# Side-chain changes in a minibinder against a PTS EIIA protein

The target is a PTS EIIA type-2 domain-containing protein from Selenomonadales.

Target sequence: MELFKEDTICLDLKAQNKAEVIGKMVNMLDKAGVLNDKKAYELAVWAREEKTTTGIGFGIAIPHAKTNAVKEPRVAIAIVKDGVDYQSEDGSLAYLIFMIAACDGEDDLHLRVLARLSRKLIDPVFRSKLLHASDKQEIMIYLKQT

Starting binder sequence: SREEEARAAARHFLFAEALLKRMKQILRDFASSERSRETREMMAESDRLEREVRRAYEEFLRRNQ

Here is the predicted structure of the unmutated complex.
């Protein structure tokens, strides 16, 4: 199962606020053909976000939703070089965004990938490699190395 | 300097704790049932990592008091 693909990686996402980040990343997922219903997915992301921000702090946000509006599970990746306010508790801007699209009925298959990603993200060297990648192939290589 | 190293270590441990807490929440958001073996195993692994991070940080604090 391939959760990471180049068609859902953006190295320099221009966005002035959280709403633009979510909208542009949902559009990227929709253009990749992984959504059954773009608007329903976007609403599901906002329903999750409104409970509590998915801004982790420390430069990272992980917006996500699990819904039937997702045809194929995917993790979209965006680097926002100027940073965007994700209302994180530590007051930091978000620079590295992982949007996780999950479909109902297959949730256990991608949990291992998410767990591996979290262990890699603890490493500041790994985070720096993603933030400073010069092309999408570099990001794919870093993500596939275990 | 020792002070710069202490601040970097504190920031690293705070980040790891925040990330692992949030990743557990994402696992809960995605799990169809918290009772499935795979979900329980991933939650337990995250809990172990949180405890390890906390212990390492507490030990770091003791060494630097």
């Amino acid at each position: 199962m391939e959760l990471f693909k180049e068609d859902t990686i953006c190295l320099d996402l221009k966005a002035q606020n959280k709403a633009e980040v979510i909208g542009k990343m949902v559009n990227m997922l929709d253009k990749a053909g992984v959504l059954n219903d773009k608007k329903a997915y976007e609403l599901a992301v906002w329903a999750r976000e409104e409970k509590t921000t998915t801004g982790i702090g420390f430069g990272i946000a992980i917006p996500h939703a699990k819904t039937n509006a997702v045809k194929e599970p995917r993790v979209a990746i965006a680097i926002v070089k100027d940073g965007v306010d994700y209302q994180s508790e530590d007051g930091s801007l978000a620079y590295l965004i992982f949007m996780i699209a999950a479909c109902d009925g297959e949730d256990d298959l991608h949990l291992r990938v998410l767990a591996r990603l979290s262990r890699k993200l603890i490493d500041p060297v790994f985070r720096s490699k993603l933030l400073h990648a010069s092309d999408k192939q570099e990001i794919m290589i870093y993500l596939k190395q275990t | 300097s020792r002070e710069e190293e202490a601040r970097a270590a504190a920031r690293h441990f705070l980040f790891a704790e925040a990330l692992l807490k949030r990743m557990k929440q994402i696992l809960r958001d995605f799990a169809s049932s918290e009772r499935s073996r795979e979900t329980r195993e991933m939650m337990a692994e995250s809990d172990r990592l949180e405890r390890e991070v906390r212990r390492a940080y507490e030990e770091f604090l003791r060494r630097n008091q």

All structures and outcomes here come from computation, and none has been measured experimentally.

## Design 1: L14M

Leu14, in the binder's first helix, becomes methionine, and predicted affinity stays about level with the start. The leucine rests against target Phe58, whereas the more flexible methionine only grazes that ring. Binder Arg11 also loses its contact with Phe58. These contacts appear to contribute little, and the starting sequence remains the working design.

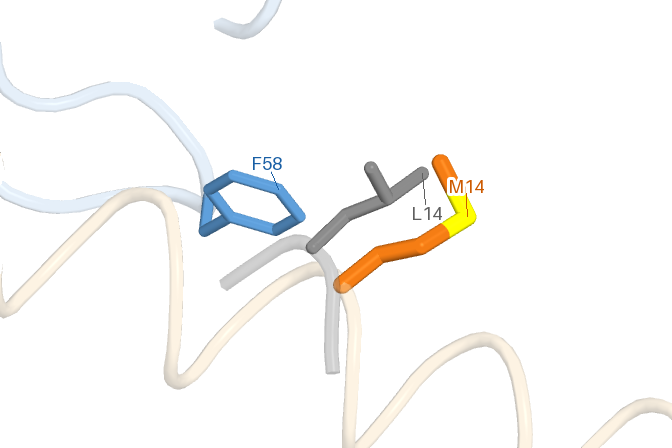
L14M beside target Phe58, with the old side chain in gray, the new one in orange and the target in blue. The close-ups each come from a single predicted structure, whose polar contacts are dashed; the text follows the consensus of the predictions, so the two can differ.

## Design 2: F30L

Replacing Phe30 with leucine at the end of the first helix gives a predicted gain. The phenylalanine lies against target His64, Ala65, Lys66, Ile100, Ala102, Leu111 and Leu114. Leucine touches a narrower patch, His64 and Ile100, and keeps the backbone hydrogen bond to Lys66.

Nearby, binder Leu27 reaches target Leu114 and the backbone of binder Ala31 bonds to target Lys66, although some contacts farther along the helix are lost. One reading is that the smaller side chain lets this end of the helix settle more comfortably. F30L enters the working design.

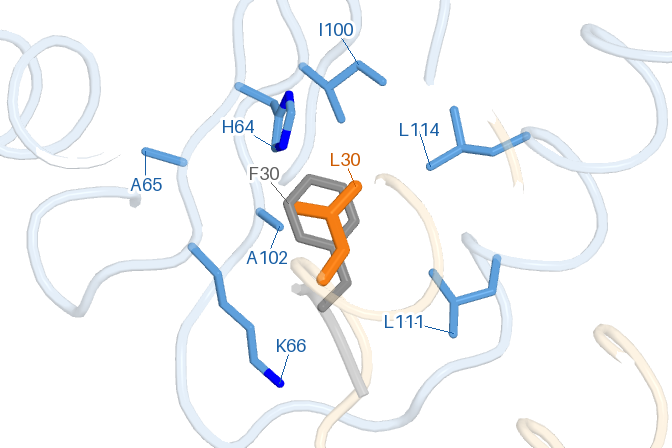
F30L among target His64, Ala65, Lys66, Ile100, Ala102, Leu111 and Leu114.

## Design 3: E52R

Glu52 in the second helix becomes arginine, with essentially no change in computed binding. Neither side chain holds a steady contact with the target in this comparison, which may explain why even a charge reversal matters so little. The working design keeps Glu52.

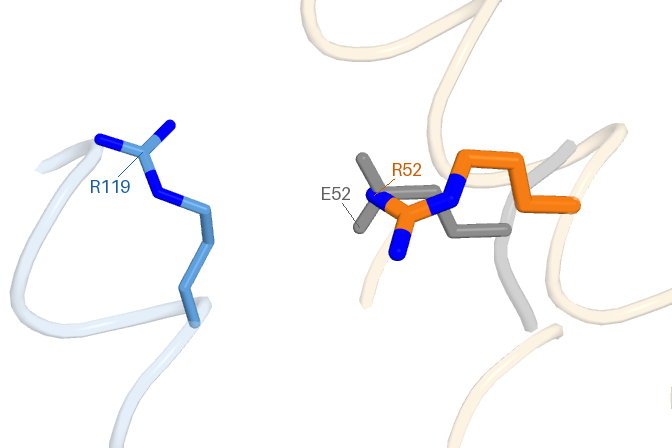
E52R shown with target Arg119.

## Design 4: R11E

With glutamate in place of Arg11 in the first helix, the binder is predicted to bind about as well as the working design. The arginine merely brushes target Phe58, and the glutamate has no lasting partner. This position seems too peripheral for its charge to count, and the change is set aside.

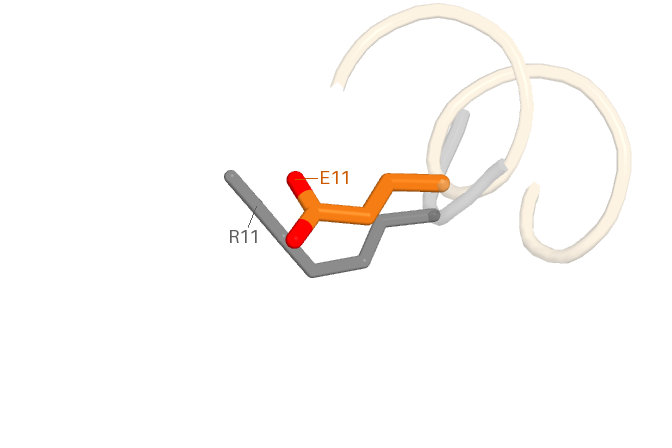
R11E, with no target residue near enough to be drawn.

## Design 5: L27G

Changing Leu27 in the first helix to glycine brings a large predicted gain. Leucine sits against target Leu111 and Leu114, which glycine hardly reaches. Binder Met23 and Ile26 now meet target Leu114 instead, and binder Ala18 meets target Phe58. The backbone hydrogen bonds from binder Leu30 and Ala31 to target Lys66 disappear, as does the contact of binder Phe15 with target Ile60.

Glycine usually destabilizes a helix and offers little hydrophobic surface, so the likely benefit is space: the leucine may hold its neighbors away from the target. The working design now carries F30L and L27G.

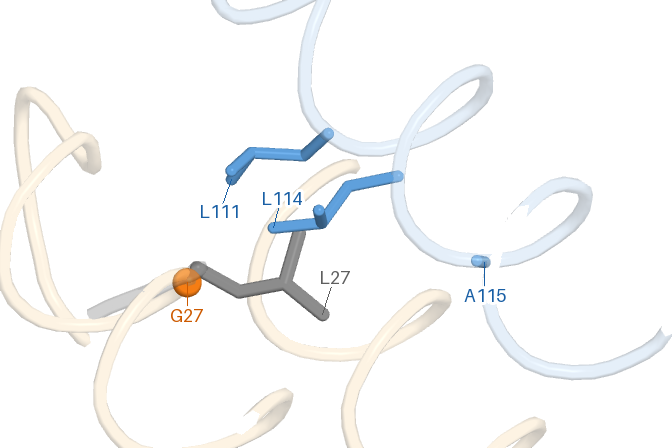
L27G facing target Leu111, Leu114 and Ala115.

## Design 6: E41D

Shortening Glu41 in the second helix to aspartate leaves predicted affinity much as it is. Glutamate forms a salt bridge with target Arg112. Aspartate has the same charge but less reach, and makes no steady contact. Elsewhere, binder Leu30 regains its backbone bond to target Lys66, so the salt bridge may be either dispensable or compensated. Glu41 stays.

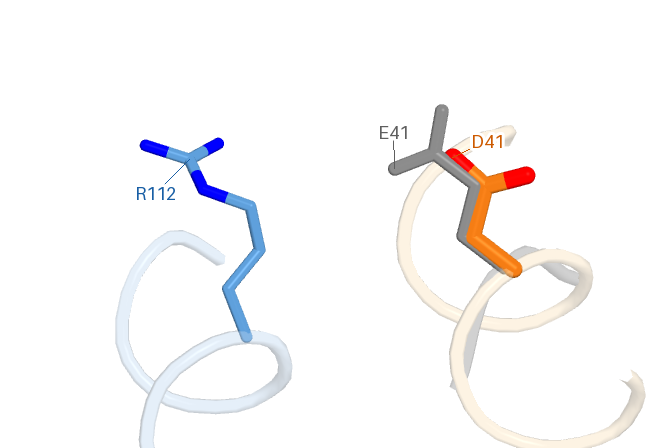
E41D near target Arg112.

## Design 7: E52K

Lysine at position 52 of the second helix produces neither a predicted gain nor a loss. In the current working design, Glu52 does form a salt bridge with target Arg119, and lysine gives it up. Together with the arginine variant, this suggests that the interface does not depend on the charge here. The change is not carried forward.

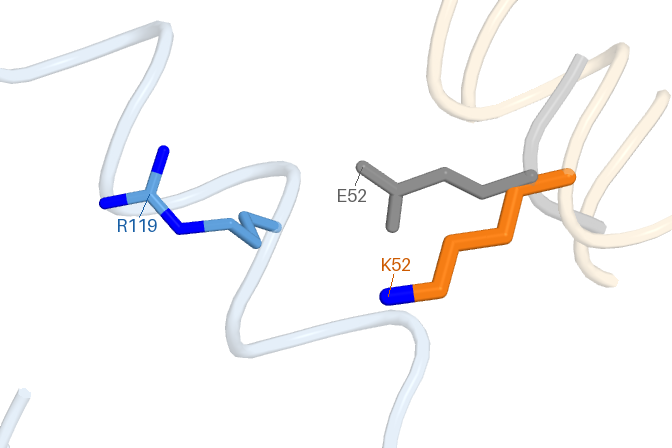
E52K alongside target Arg119.

## Design 8: D29Q

Asp29 in the first helix becomes glutamine, and computed binding holds steady. Aspartate makes a salt bridge with target Arg48 and a hydrogen bond to target His64. The neutral amide of glutamine hydrogen-bonds to both, so a polar group may be enough here without a full negative charge. The working design retains Asp29.

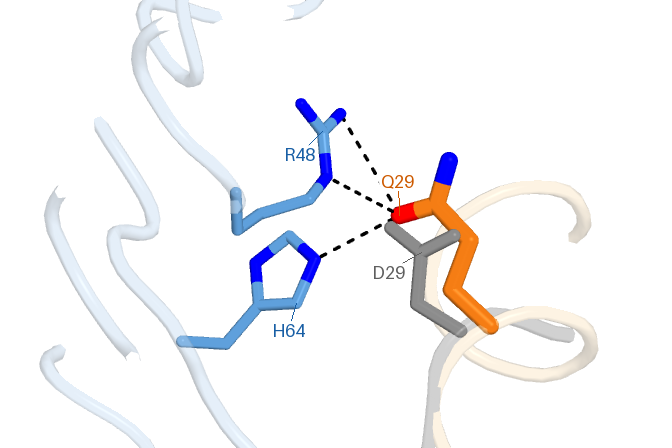
D29Q with target Arg48 and His64.

## Design 9: E41A

Trimming Glu41 to alanine has little effect on predicted affinity. The salt bridge from the second helix to target Arg112 is removed, while binder Ser32 gains a contact with target Glu106. Since alanine lacks the charge altogether, this strengthens the inference that the bridge is optional, as ion pairs exposed to water often are. The change is left out.

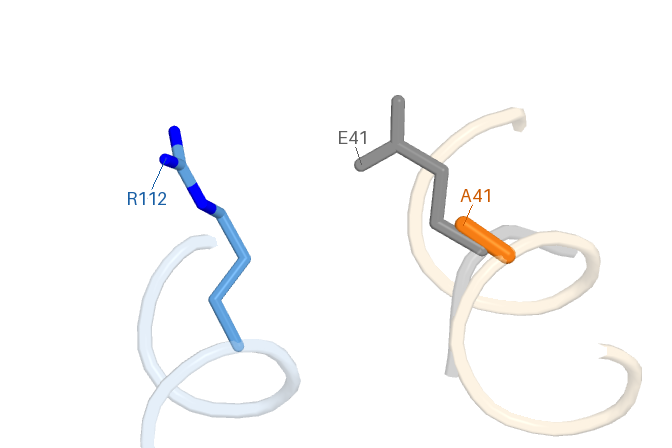
E41A opposite target Arg112.

## Design 10: S32T

Ser32, in the loop between the binder's helices, becomes threonine, and the result is expected to be an equally strong binder, or nearly so. Both residues hydrogen-bond to target Asp108 through side chain and backbone. Threonine also bonds to target Lys66 and the backbone of Gly105. The extra bonds bring no evident advantage, perhaps because they replace bonds to water. Ser32 is kept.

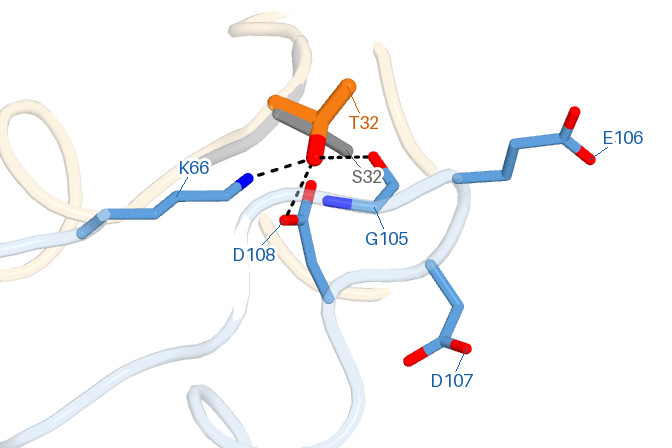
S32T amid target Lys66, Gly105, Glu106, Asp107 and Asp108.

## Design 11: A31S

Computed binding is about the same when Ala31 in the binder's loop becomes serine. Each lies at the fringe of target Lys66, Asp108 and Leu111, and the added hydroxyl finds no steady hydrogen bond. A small side chain seems to fit whether polar or not. The working design continues with alanine.

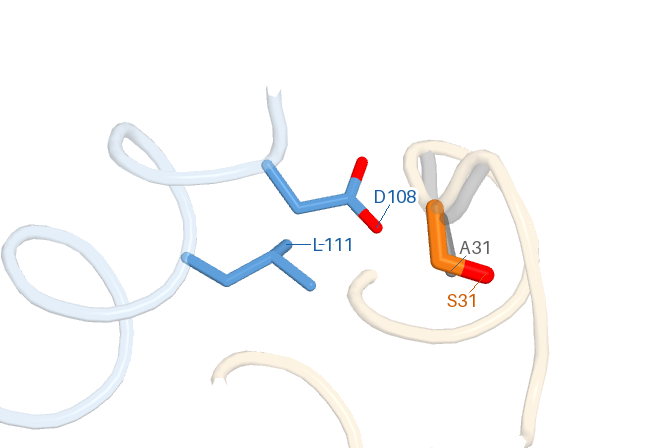
A31S next to target Asp108 and Leu111.

## Design 12: L19S

Changing Leu19 in the first helix to serine brings a large predicted loss. Leucine nestles against the hydrophobic target residues Leu121 and Ile122. Serine instead touches target Phe58 and hydrogen-bonds to the backbone of Ile56.

Its neighbors change partners too: binder His12 and Phe15 leave target Ile122, and binder His12 and Ala16 meet target Phe58. This pattern suggests that the helix slips once its hydrophobic anchor is gone, and that a hydrogen bond cannot make up for it. Leu19 is retained.

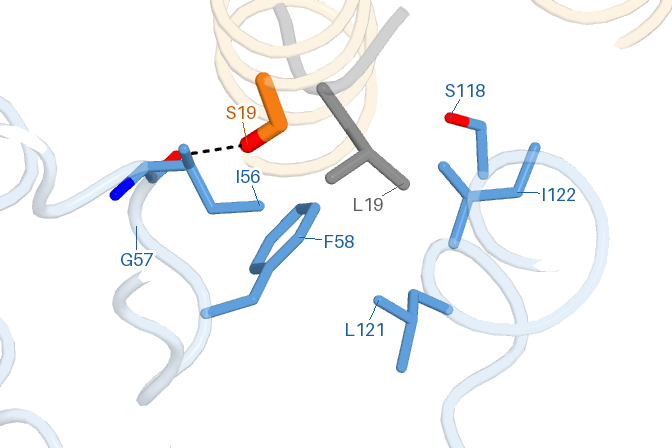
L19S with target Ile56, Phe58, Ser118, Leu121 and Ile122.

## Design 13: R37E

Reversing the charge of Arg37, early in the second helix, with glutamate makes no real difference to predicted affinity. Arginine has no steady target contact, and glutamate only skims target Arg112. The opposite charges form no salt bridge, which may be why nothing is gained. The change is not adopted.

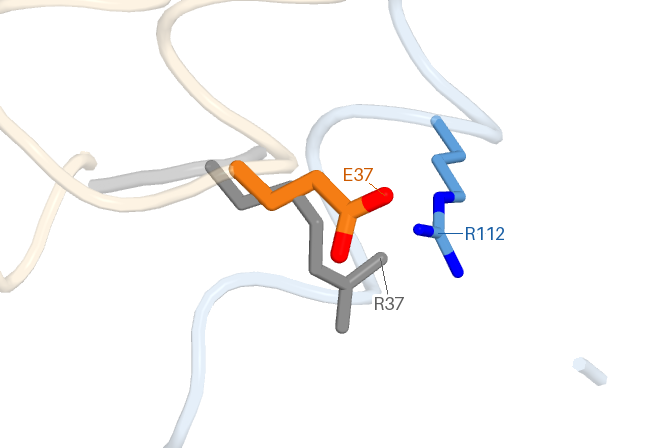
R37E in view of target Arg112.

## Design 14: E45Y

A binder with tyrosine for Glu45 in the second helix is predicted to bind much like the working design. Glutamate touches target Ala115 and forms a salt bridge with Arg119. Tyrosine lies against both and hydrogen-bonds to the arginine, while binder Leu49 loses touch with target Ser118 and Ile122. The trade appears roughly even, and Glu45 remains.

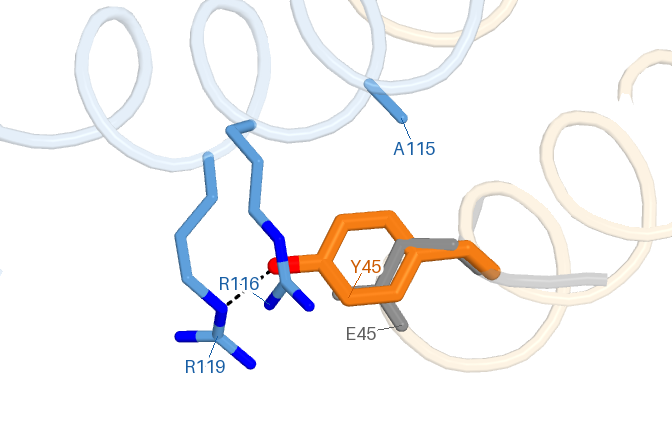
E45Y beside target Ala115, Arg116 and Arg119.

## Design 15: E41Y

Tyrosine replaces Glu41, and computed binding scarcely moves. The aromatic side chain leans on target Arg112 in place of the salt bridge. Aspartate, alanine and tyrosine are thus all tolerated at this second-helix position, which apparently demands neither a particular charge nor a particular size. The working design is unaltered.

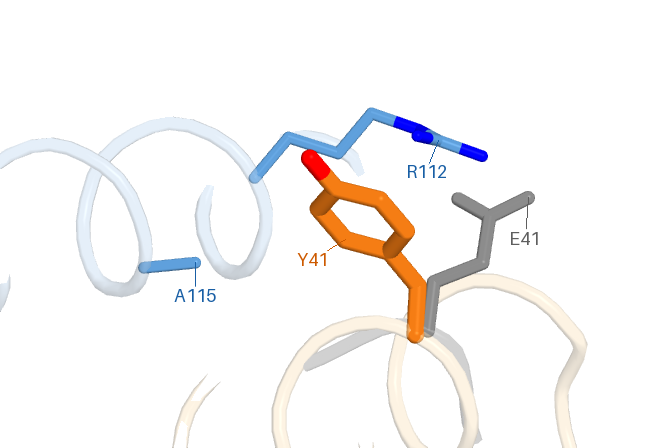
E41Y with target Arg112 and Ala115.

## Design 16: I26Q

With glutamine for Ile26 in the first helix, the design is expected to be a much weaker binder. Isoleucine fits against Ile62 and His64 of the target and reaches its helical Leu114. Glutamine keeps Ile62 but turns toward the target's loop, touching Thr54 and Ile56 and bonding to the backbone of Thr53.

Binder Arg22 meanwhile loses its hydrogen bonds to the backbone of target Thr53 and Gly55 and bonds to that of Ile56. A polar amide probably suits this largely hydrophobic site poorly, and may displace the arginine as it finds a partner. Ile26 stays.

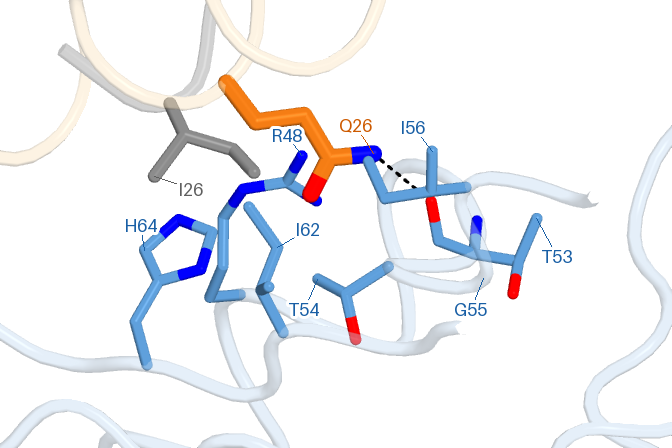
I26Q among target Thr53, Thr54, Gly55, Ile56, Ile62 and His64.

## Design 17: L49I

Exchanging Leu49 in the second helix for isoleucine leaves predicted affinity roughly unchanged. Both isomers contact target Ser118, Arg119 and Ile122, although binder Ala16 and Val53 lose their contacts with Ile122. This site seems to accept either branching pattern, and leucine is kept.

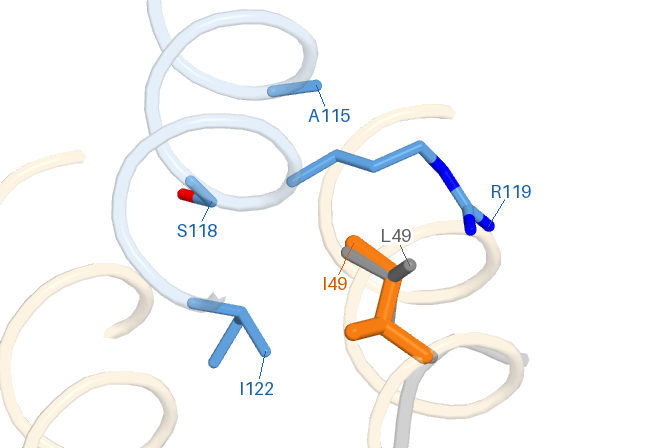
L49I facing target Ala115, Ser118, Arg119 and Ile122.

## Design 18: A31Y

Ala31 in the loop becomes tyrosine, and computed binding goes down sharply. Alanine makes only glancing contacts, whereas tyrosine presses against target Asp107. Binder Leu30 loses its contact and backbone bond with target His110, bonding to Lys66 instead, and binder Ser32 loses its backbone bond to target Asp108.

Because serine is tolerated here, bulk is a likelier cause than the hydroxyl: the ring may push the binder's loop out of position. The working design keeps Ala31.

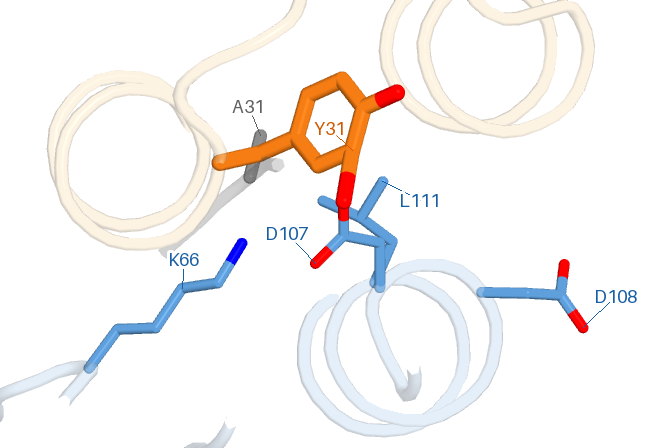
A31Y near target Lys66, Asp107, Asp108 and Leu111.

## Design 19: V53E

Predicted affinity is higher when Val53 in the second helix becomes glutamate. Both side chains touch target Ile122, and the new carboxylate forms no salt bridge, so the local contacts do not explain the gain.

Elsewhere, binder Phe15 meets target Ile60, binder Glu38 meets target Leu109, and the backbone of binder Ser33 bonds to target Asp108. However, the same contacts appear with R37E without a predicted gain, and others are lost here. V53E joins the working design.

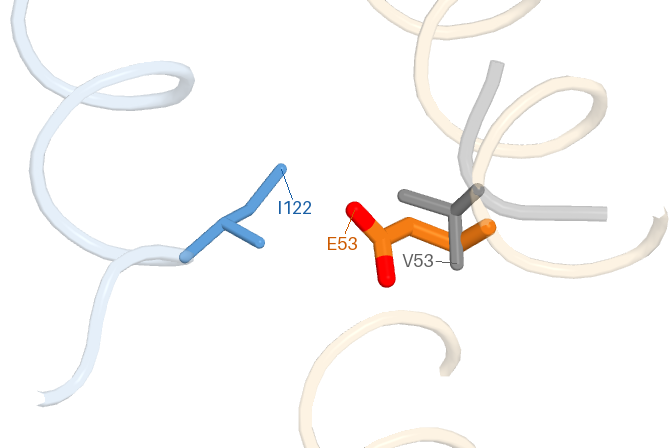
V53E beside target Ile122.

## F30L, L27G and V53E together

The best design overall is Design 19, which carries these three changes and is predicted to bind far better than the start, with a confidently modelled interface.

Final binder sequence: SREEEARAAARHFLFAEALLKRMKQIGRDLASSERSRETREMMAESDRLEREERRAYEEFLRRNQ

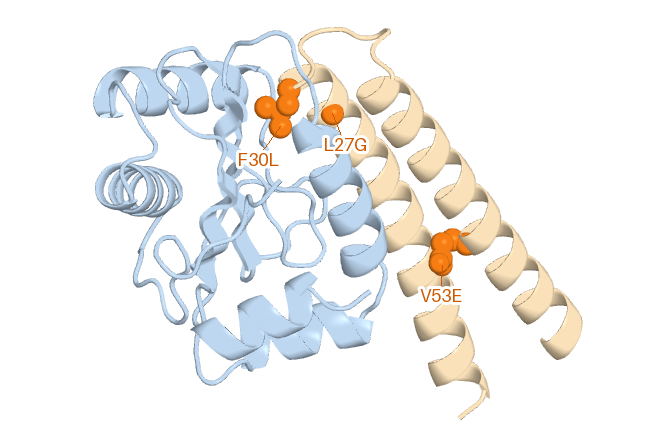
The whole final complex, with the target in pale blue, the binder in pale orange and the side chains that differ from the start as orange spheres.

## What this target wants from a binder

The predictions favor hydrophobic anchors on the binder's first helix: Leu19 against target Leu121 and Ile122, and Ile26 against target Ile62 and His64. The polar replacement tried at each gives a large predicted loss. Binder Phe15 also covers a broad hydrophobic patch, and binder Arg22 bonds to the target's backbone, though neither is varied here.

Toward the end of that helix, the predictions favor less bulk, with glycine over leucine at 27 and leucine over phenylalanine at 30. In the binder's loop, they favor a small residue such as alanine or serine at 31, while serine or threonine at 32 maintains the hydrogen bonds to target Asp108. At binder position 29, either aspartate or glutamine can partner target Arg48 and His64.

The second helix is more permissive. Glutamate is favored over valine at 53 for reasons that remain unclear, leucine and isoleucine both serve at 49, and the charge changes tried at 37, 41, 45 and 52 make little difference. What the predictions chiefly warn against is a polar side chain at 19 or 26, and excess bulk at 27, 30 or 31.